# Substitutions in an antibody Fv against a clostridial Hpt domain

The binder covered a mostly helical surface of an Hpt domain-containing protein from an unclassified Clostridium, where hydrophobic side chains lay among polar and charged ones.

Target sequence: MNFDDGLEKLGINKGEIISRFANNTNLVEKFIKAFLKDNTYYELKEAVDNLDYKEIEIKAHTLKGISLNLSFHTLFLLCTELVNDIRAHKYNKIKELFLDIKNEYERICKIISSIN

Starting Fv: VH: QVQLVQSGAEVKKPGASVKVSCKASGYTFTSYLMHWVRQAPGQGLEWMGTIFPKYDITNYAQKFQGRVSMTRDTSTSTVYMELSSLRYEDTAVYYCARAKQSWFDATPDSTSWFIAYWGQGTLVTVSS VL: QSVLTQPASVSGSPGQSITISCTGTSSDVGAIDRVSWYQQHPGKAPKLMIYEVTKRPSGVSSRFSGSKSGNTASLTISGLQAEDEADYYCFSSLGIANFVFGGGTKLTVL

A model of the two together, with the target as the first chain:
Amino acid sequence: MNFDDGLEKLGINKGEIISRFANNTNLVEKFIKAFLKDNTYYELKEAVDNLDYKEIEIKAHTLKGISLNLSFHTLFLLCTELVNDIRAHKYNKIKELFLDIKNEYERICKIISSIN
Amino acid sequence: QVQLVQSGAEVKKPGASVKVSCKASGYTFTSYLMHWVRQAPGQGLEWMGTIFPKYDITNYAQKFQGRVSMTRDTSTSTVYMELSSLRYEDTAVYYCARAKQSWFDATPDSTSWFIAYWGQGTLVTVSS
Amino acid sequence: QSVLTQPASVSGSPGQSITISCTGTSSDVGAIDRVSWYQQHPGKAPKLMIYEVTKRPSGVSSRFSGSKSGNTASLTISGLQAEDEADYYCFSSLGIANFVFGGGTKLTVL
């Protein structure tokens, strides 16, 4: 699949992300593909498995920032909710939110892997 | 304390290449953009390019495309700038310069990647 | 593509206030909102004086202030002193891909 089709399947607003990179579409593609090399999701998974609330906050906040920069809006919103819940000492939805994060992360990575 | 320590001054002949190093300390090396900026004698500051060490992604000013290569070694927290096919007008002080904001701390309110920390500079003289 | 225009030189007497302008093009949304200012003495690396138009880093004298109006950012130095004699550069980024310095302004203290 070509890069423009990949952006559409990711649900990325093309105008928004291209503007963030000052119309450098090659640089946009490099950063989106580099997401496959980022280990933050797996570090978050480990923190959730251990119920390490401080580490969950740190890794969810990091994944939130990455998602904002790459216009992964669903992942950004999910990570934001998780960060807010941890800061509010609301731990009852962590596993549910993480399952939603996992599903969205896997969807994003599958689409990126299909870009030529 | 954030520190950027650059390699020493160099004298090169036209047509040669130069490789300047910048060793970073006092922060998470891979999380921040690193710029290279040069200044010819009596001239202003000129942005050459940027590297993001985490992903080894580079973005070069069009003027330097094809002559500049920016690399990094994450095991030594060092970035490198190599400029090839040197000309007399490439005589300048070369700075590495770290952006203030971590890539991973982006928020909707903070989108500027301004330079907060500078290396000491490396004089490269291109002379016959 | 953003271009930042600065006057080549400005001068003032000790104790006066001076202002250095940095004018961008209107075609680049937010360029002036992300201006930083650098002071450079001869033989030294530049020093950050102002960031995000108006913010001053810890350790920078309150005599240095930043502002904007329309498509122009300004650096103001009050109570001018001999050591303020230096080159001053504005800098802006438009996202992660465009970085530009103004041409620089030489401040002379008479």

Heavy- and light-chain residues carry the prefixes H: and L:, target residues have none, and numbering is sequential along each chain. Structures and the direction of every change in binding were computed, and none was checked by experiment. Each round was built on, and compared with, the best design so far, called the working design.

## The surface around F21 and F31

Round 1 combined H:N59T, L:L94M and L:I96Y. H:N59 had hydrogen-bonded to N24 and rested on L27, L:L94 had grazed R20 and A22, and L:I96 had lain against F21, L27 and F31. Binding was predicted to stay about the same, and the set was dropped. The methionine settled on A22, but the threonine lost the hydrogen bond and the tyrosine packed only on F21, so gains may have offset losses.

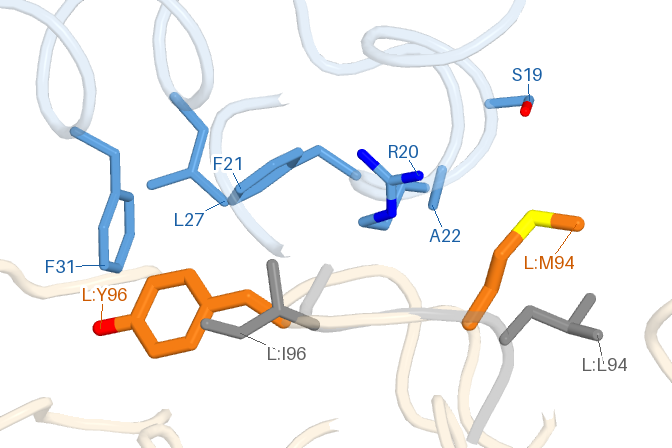
L:I96Y and L:L94M near target F21, A22, L27 and F31, with old side chains gray, new ones orange and target residues blue. Dashes in these pictures mark polar contacts in a single prediction; the discussion ignores those that don't recur across predictions.

Round 2 introduced H:F52E, H:A106M and H:T107M. H:F52 had packed against F31, while the other two had only skimmed the region around L68. The variant was predicted to bind far more weakly and was discarded. H:M106 formed a backbone hydrogen bond to N69 and H:M107 met L68, but the glutamate made no lasting contact and the pose shifted. Replacing a ring with a charge beside hydrophobic F31 was a plausible cause, though not an isolated one.

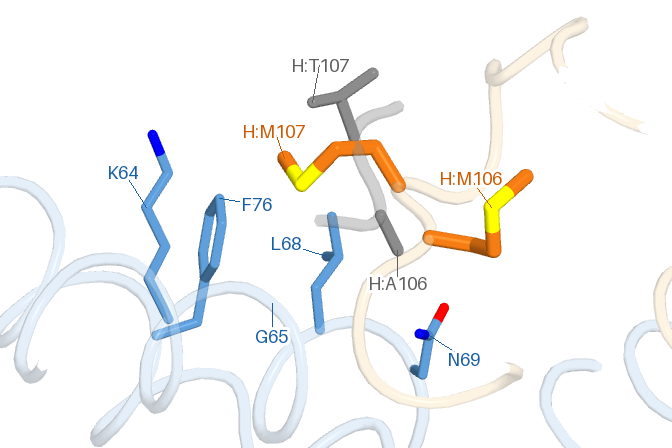
H:T107M and H:A106M beside target G65, L68, N69 and F76.

Round 3 tested H:T58A, at a residue that brushed L27 and K30. Predicted binding was essentially unchanged, and the threonine stayed. Alanine made no steady contact, suggesting that this side chain contributed little.

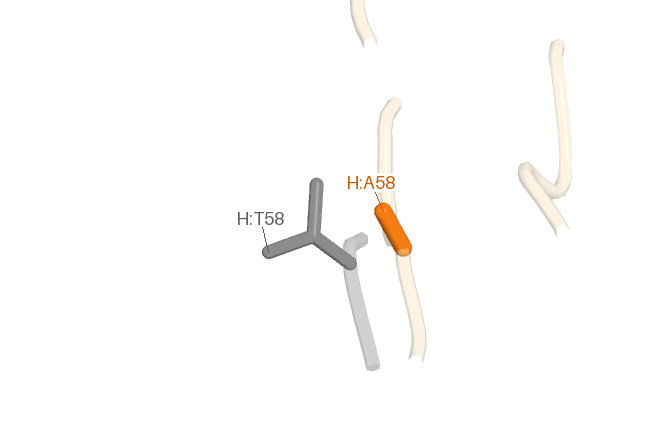
H:T58A, with no target residue close enough to be drawn.

Round 4 joined H:F52Y, H:K54Y and L:N98I. The original residues had packed on F31, grazed D38 and rested on A22, respectively. The complex was predicted to be about as stable as before, so none was retained. H:Y52 and L:I98 preserved their predecessors' packing, and H:Y54 hydrogen-bonded to D38 and T40. Those bonds may merely have replaced bonds to water, and H:W103 also lost contact with F21.

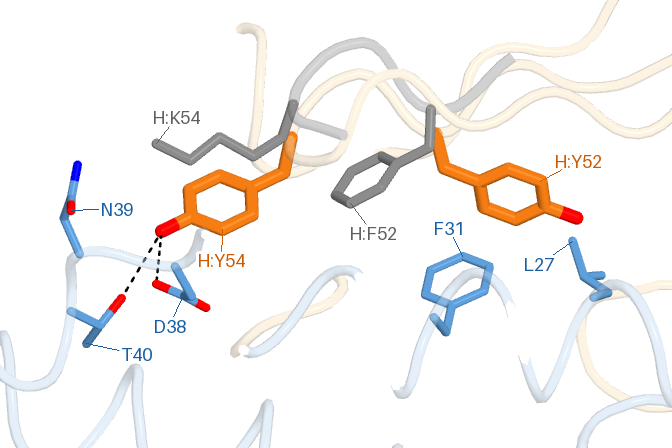
H:K54Y and H:F52Y with target F31, D38 and T40.

Round 5 made H:S112E, L:A97M and L:N98G. H:S112 had no steady target contact, L:A97 had sat against F21, and L:N98 against A22. The set was predicted to improve binding and entered the working design. L:M97 reached L27 and F31, while L:I96 gave up F31 and gained R20. The glycine only skimmed A22, and the glutamate found no partner. The long, flexible methionine probably suited the hydrophobic patch, although its effect was not separated from the others.

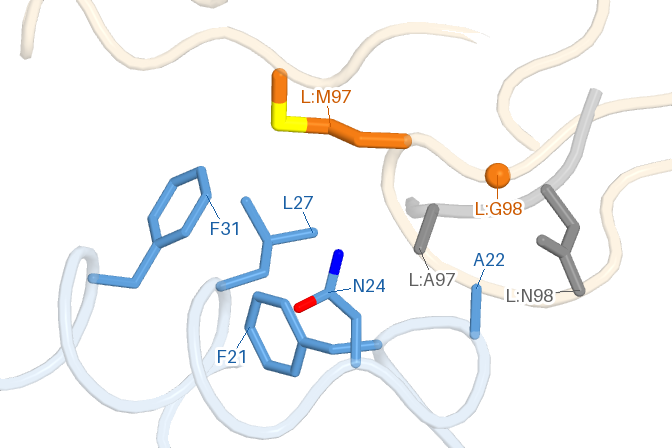
L:A97M and L:N98G near target F21, A22, L27 and F31.

## CDR-H3 and the flanking H61 and D38

In round 6, H:D105Y replaced an aspartate that hydrogen-bonded to target H61. No clear change in binding was predicted, and the aspartate remained. The tyrosine lay against the histidine, and neighbouring loop residues gained contacts with N69, L68 and R20, perhaps compensating for the lost bond.

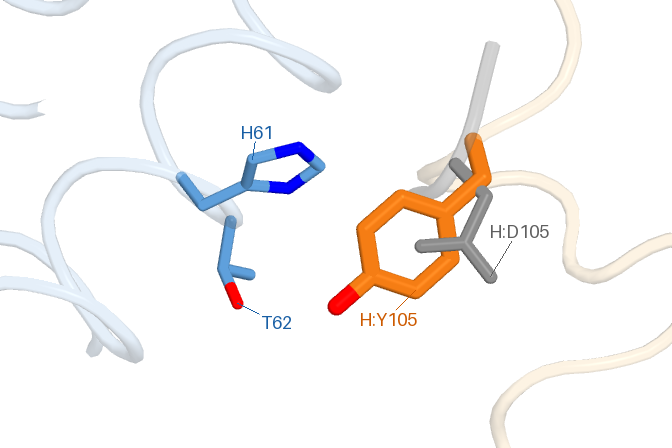
H:D105Y beside target H61 and T62.

Round 7 comprised H:Y55L, H:D105R and L:L94F. H:Y55 had covered F31, A34 and D38 and hydrogen-bonded to D38, H:D105 had bonded to H61, and L:L94 had brushed S19 and A22. Together they were predicted to impair binding severely and were rejected. The leucine lost A34 and the bond to D38, and the arginine scarcely reached H61. L:F94 packed on A22 and H:K54 gained a salt bridge to D38, apparently without making up the difference. No single substitution could be blamed.

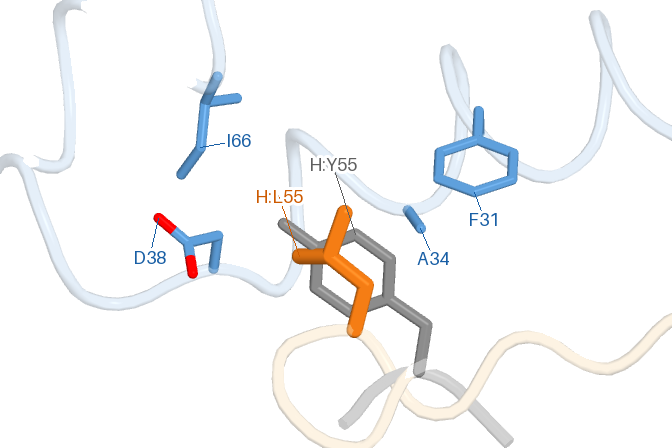
H:Y55L with target F31, A34 and D38.

Round 8 made the single substitution H:W113D, where the tryptophan had made only glancing contact with N69. It was predicted to strengthen binding and was carried forward. The aspartate had no steady target contact, so the contacts did not explain the gain.

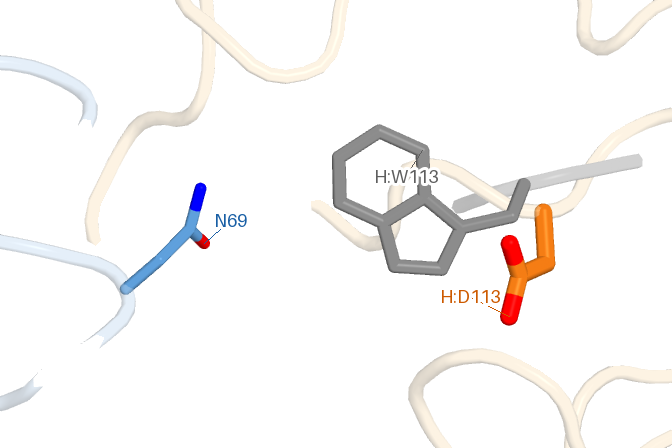
H:W113D near target N69.

## The R20, F21 and N69 region

Round 9 brought together H:N59I, L:L94I and L:I96K. H:N59 had bonded to N24 and packed on L27, and L:L94 had grazed S19 and A22. L:I96 had rested on R20 and F21, with a backbone-to-backbone hydrogen bond to R20. The combination was predicted to destabilize the complex and was set aside. The lysine kept those contacts and added a hydrogen bond to N69, while L:I94 stayed marginal and H:I59 retained only L27. Losing the N24 bond or placing a positive charge near R20 may have been costly.

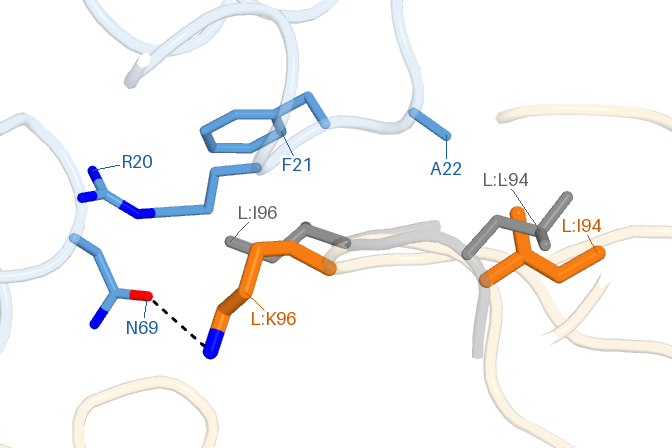
L:I96K and L:L94I near target R20, F21, A22 and N69.

Round 10 applied H:K54F, H:W103F and L:I96Y. H:K54 had lightly touched D38, H:W103 had packed on F31 and N69 with a backbone bond to N69, and L:I96 still lay on R20 and F21. This variant was predicted to bind more tightly and became the working design. H:F54 packed against D38 and I66, and H:F103 added F21 to the tryptophan's contacts. L:Y96 kept the isoleucine's contacts while also packing on and hydrogen-bonding to N69. Elsewhere, the H:T58 backbone bonded to K30 and L:L94 settled on A22.

Broader aromatic coverage was a likely explanation. L:I96Y had also been part of the neutral round 1, where it made no such bond to N69, so any benefit probably depended on its surroundings.

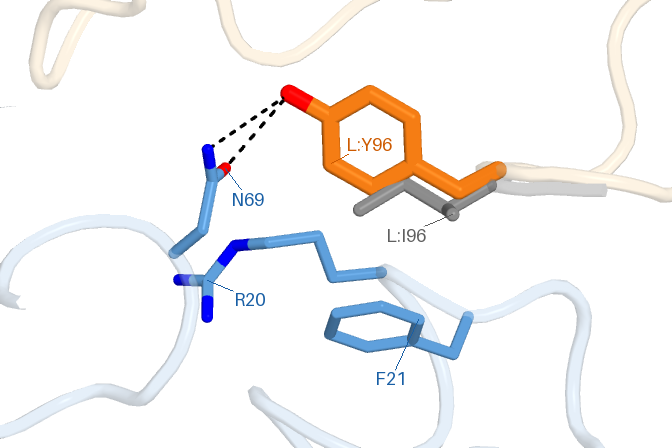
L:I96Y with target R20, F21 and N69.

Round 11 consisted of H:F104W, L:R34K and L:Y96F. H:F104 had packed on T62 and I66 with a backbone bond to H61, L:R34 had no steady contact, and L:Y96 had bonded to N69. These substitutions were predicted to weaken binding and were not kept. Both new rings preserved the packing and L:K34 remained out of contact, but the hydrogen bonds to H61, N69 and K30 disappeared. Their loss may have caused the decline.

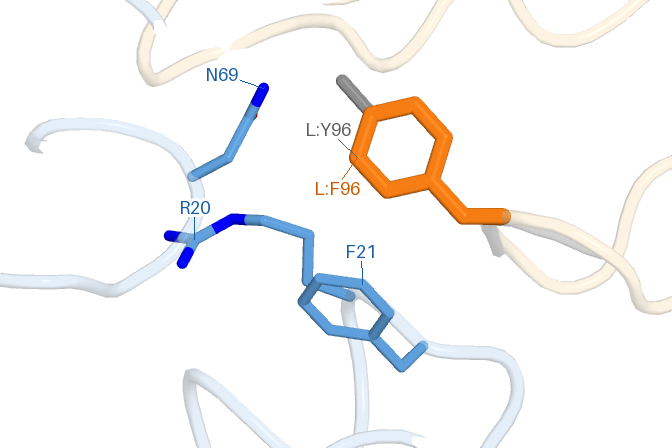
L:Y96F beside target R20, F21 and N69.

## CDR-H2 beside D38

Round 12 introduced H:F54L, H:D105V and L:R34Y. H:F54 had spanned D38 and I66, H:D105 had bonded to H61, and L:R34 had no lasting partner. The variant was predicted to bind more weakly, leaving the working design in place. The leucine only grazed D38, and neither of the other new residues held a contact. Leucine probably lacked the reach of the ring, and valine could not replace the polar bond.

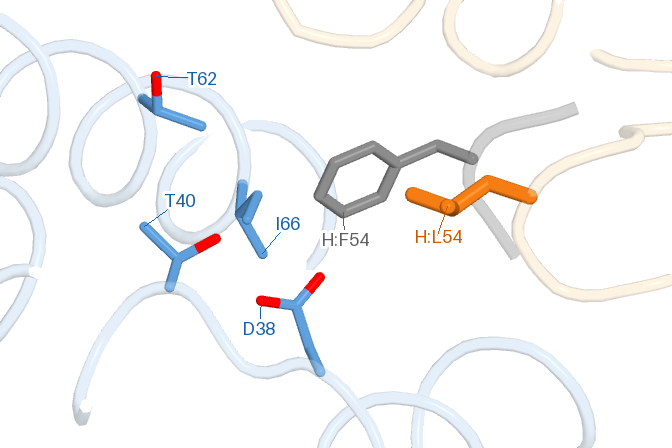
H:F54L near target D38, T62 and I66.

Round 13 tested H:Y55N alone, removing the ring that covered F31 and A34 and bonded to D38. Binding was predicted to be about the same, and the tyrosine was retained. The asparagine merely brushed F31 and A34, while H:F54 gained T62. Despite its contacts, H:Y55 appeared dispensable, at least with H:F54 beside it, which cautioned against attributing round 7 to its loss alone.

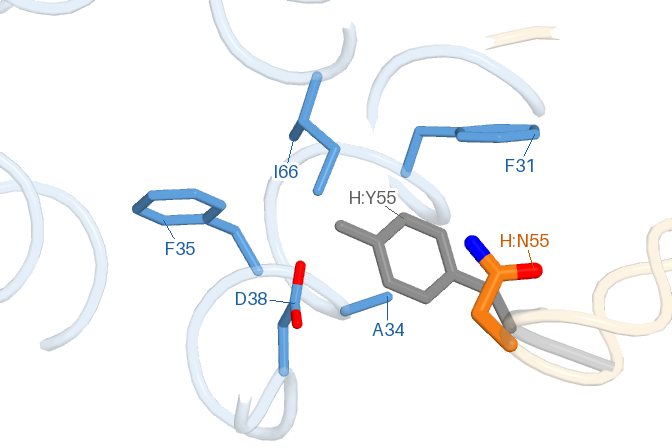
H:Y55N with target F31, A34 and D38.

## CDR-L3 and the central aromatic contacts

Round 14 made L:G95T, at a glycine that skimmed S19, R20 and A22. It was predicted to impair binding and was dropped. The threonine packed on R20, F21 and A22 and hydrogen-bonded to the A22 backbone, but L:L94 lost its packing on A22 and H:T58 its bond to K30. A branched side chain may have crowded this close approach or strained the loop.

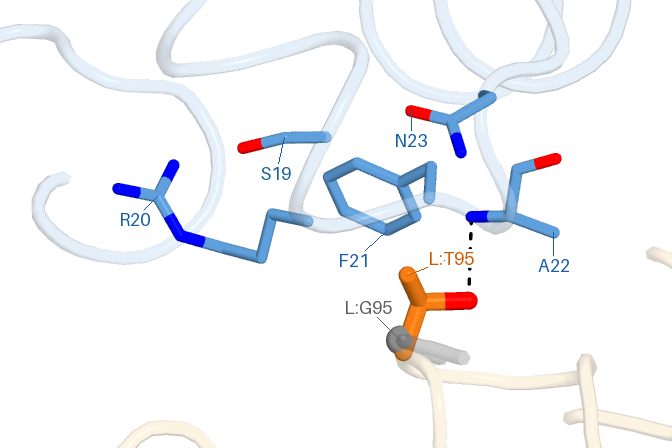
L:G95T beside target R20, F21 and A22.

Round 15 combined H:F52R, H:F103N and L:G95S. H:F52 had packed on F31, H:F103 on F21, F31 and N69, and L:G95 had lain close to S19, R20 and A22. The set was predicted to destabilize the complex greatly and was rejected. The variant could not be placed reliably on the target, so its contacts were unknown. Exchanging two rings at F31 for polar side chains was a likely cause, and the serine may have contributed.

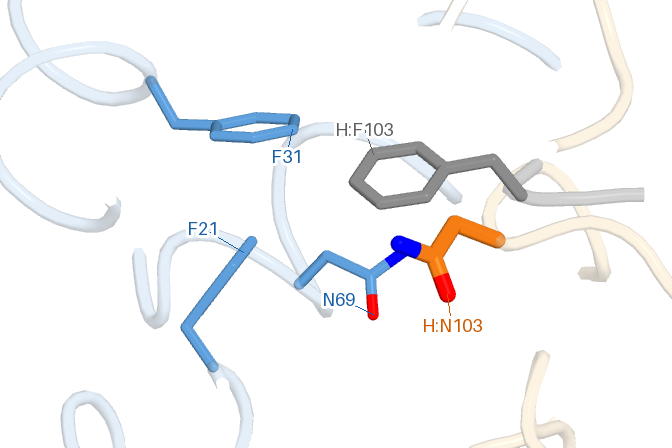
H:F103N, laid onto the earlier design's pose, with target F21, F31 and N69.

## The interface as a whole

The best design was that of round 10, carrying H:K54F, H:W103F, H:S112E, H:W113D, L:I96Y, L:A97M and L:N98G. It was predicted to bind far more tightly than the starting Fv, and its interface was modelled with confidence.

Final Fv: VH: QVQLVQSGAEVKKPGASVKVSCKASGYTFTSYLMHWVRQAPGQGLEWMGTIFPFYDITNYAQKFQGRVSMTRDTSTSTVYMELSSLRYEDTAVYYCARAKQSFFDATPDSTEDFIAYWGQGTLVTVSS VL: QSVLTQPASVSGSPGQSITISCTGTSSDVGAIDRVSWYQQHPGKAPKLMIYEVTKRPSGVSSRFSGSKSGNTASLTISGLQAEDEADYYCFSSLGYMGFVFGGGTKLTVL

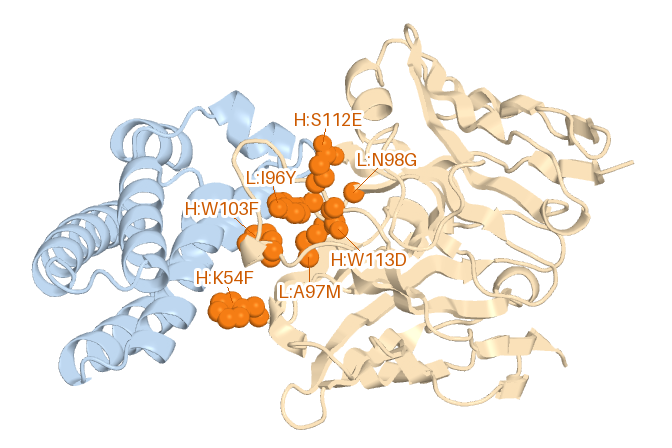
The whole final complex, with the target pale blue, the binder pale orange and the side chains that differ from the start as orange spheres.

The predictions favored hydrophobic cover over F21, L27 and F31, supplied by rings at H:52 and H:103 and methionine at L:97. They also favored phenylalanines at H:54 and H:104 against I66, and a tyrosine at L:96 that packed on R20 and F21 while bonding to N69. These preferences came from combined substitutions, so individual contributions remained uncertain. Single substitutions supported aspartate over tryptophan at H:113 and glycine over threonine at L:95, and showed some tolerance at H:55, H:58 and H:105.

The predictions argued against charged or small polar residues in place of the rings at H:52 and H:103, added bulk at L:95, and removing several peripheral hydrogen bonds at once. Extra contacts alone did not ensure tighter predicted binding.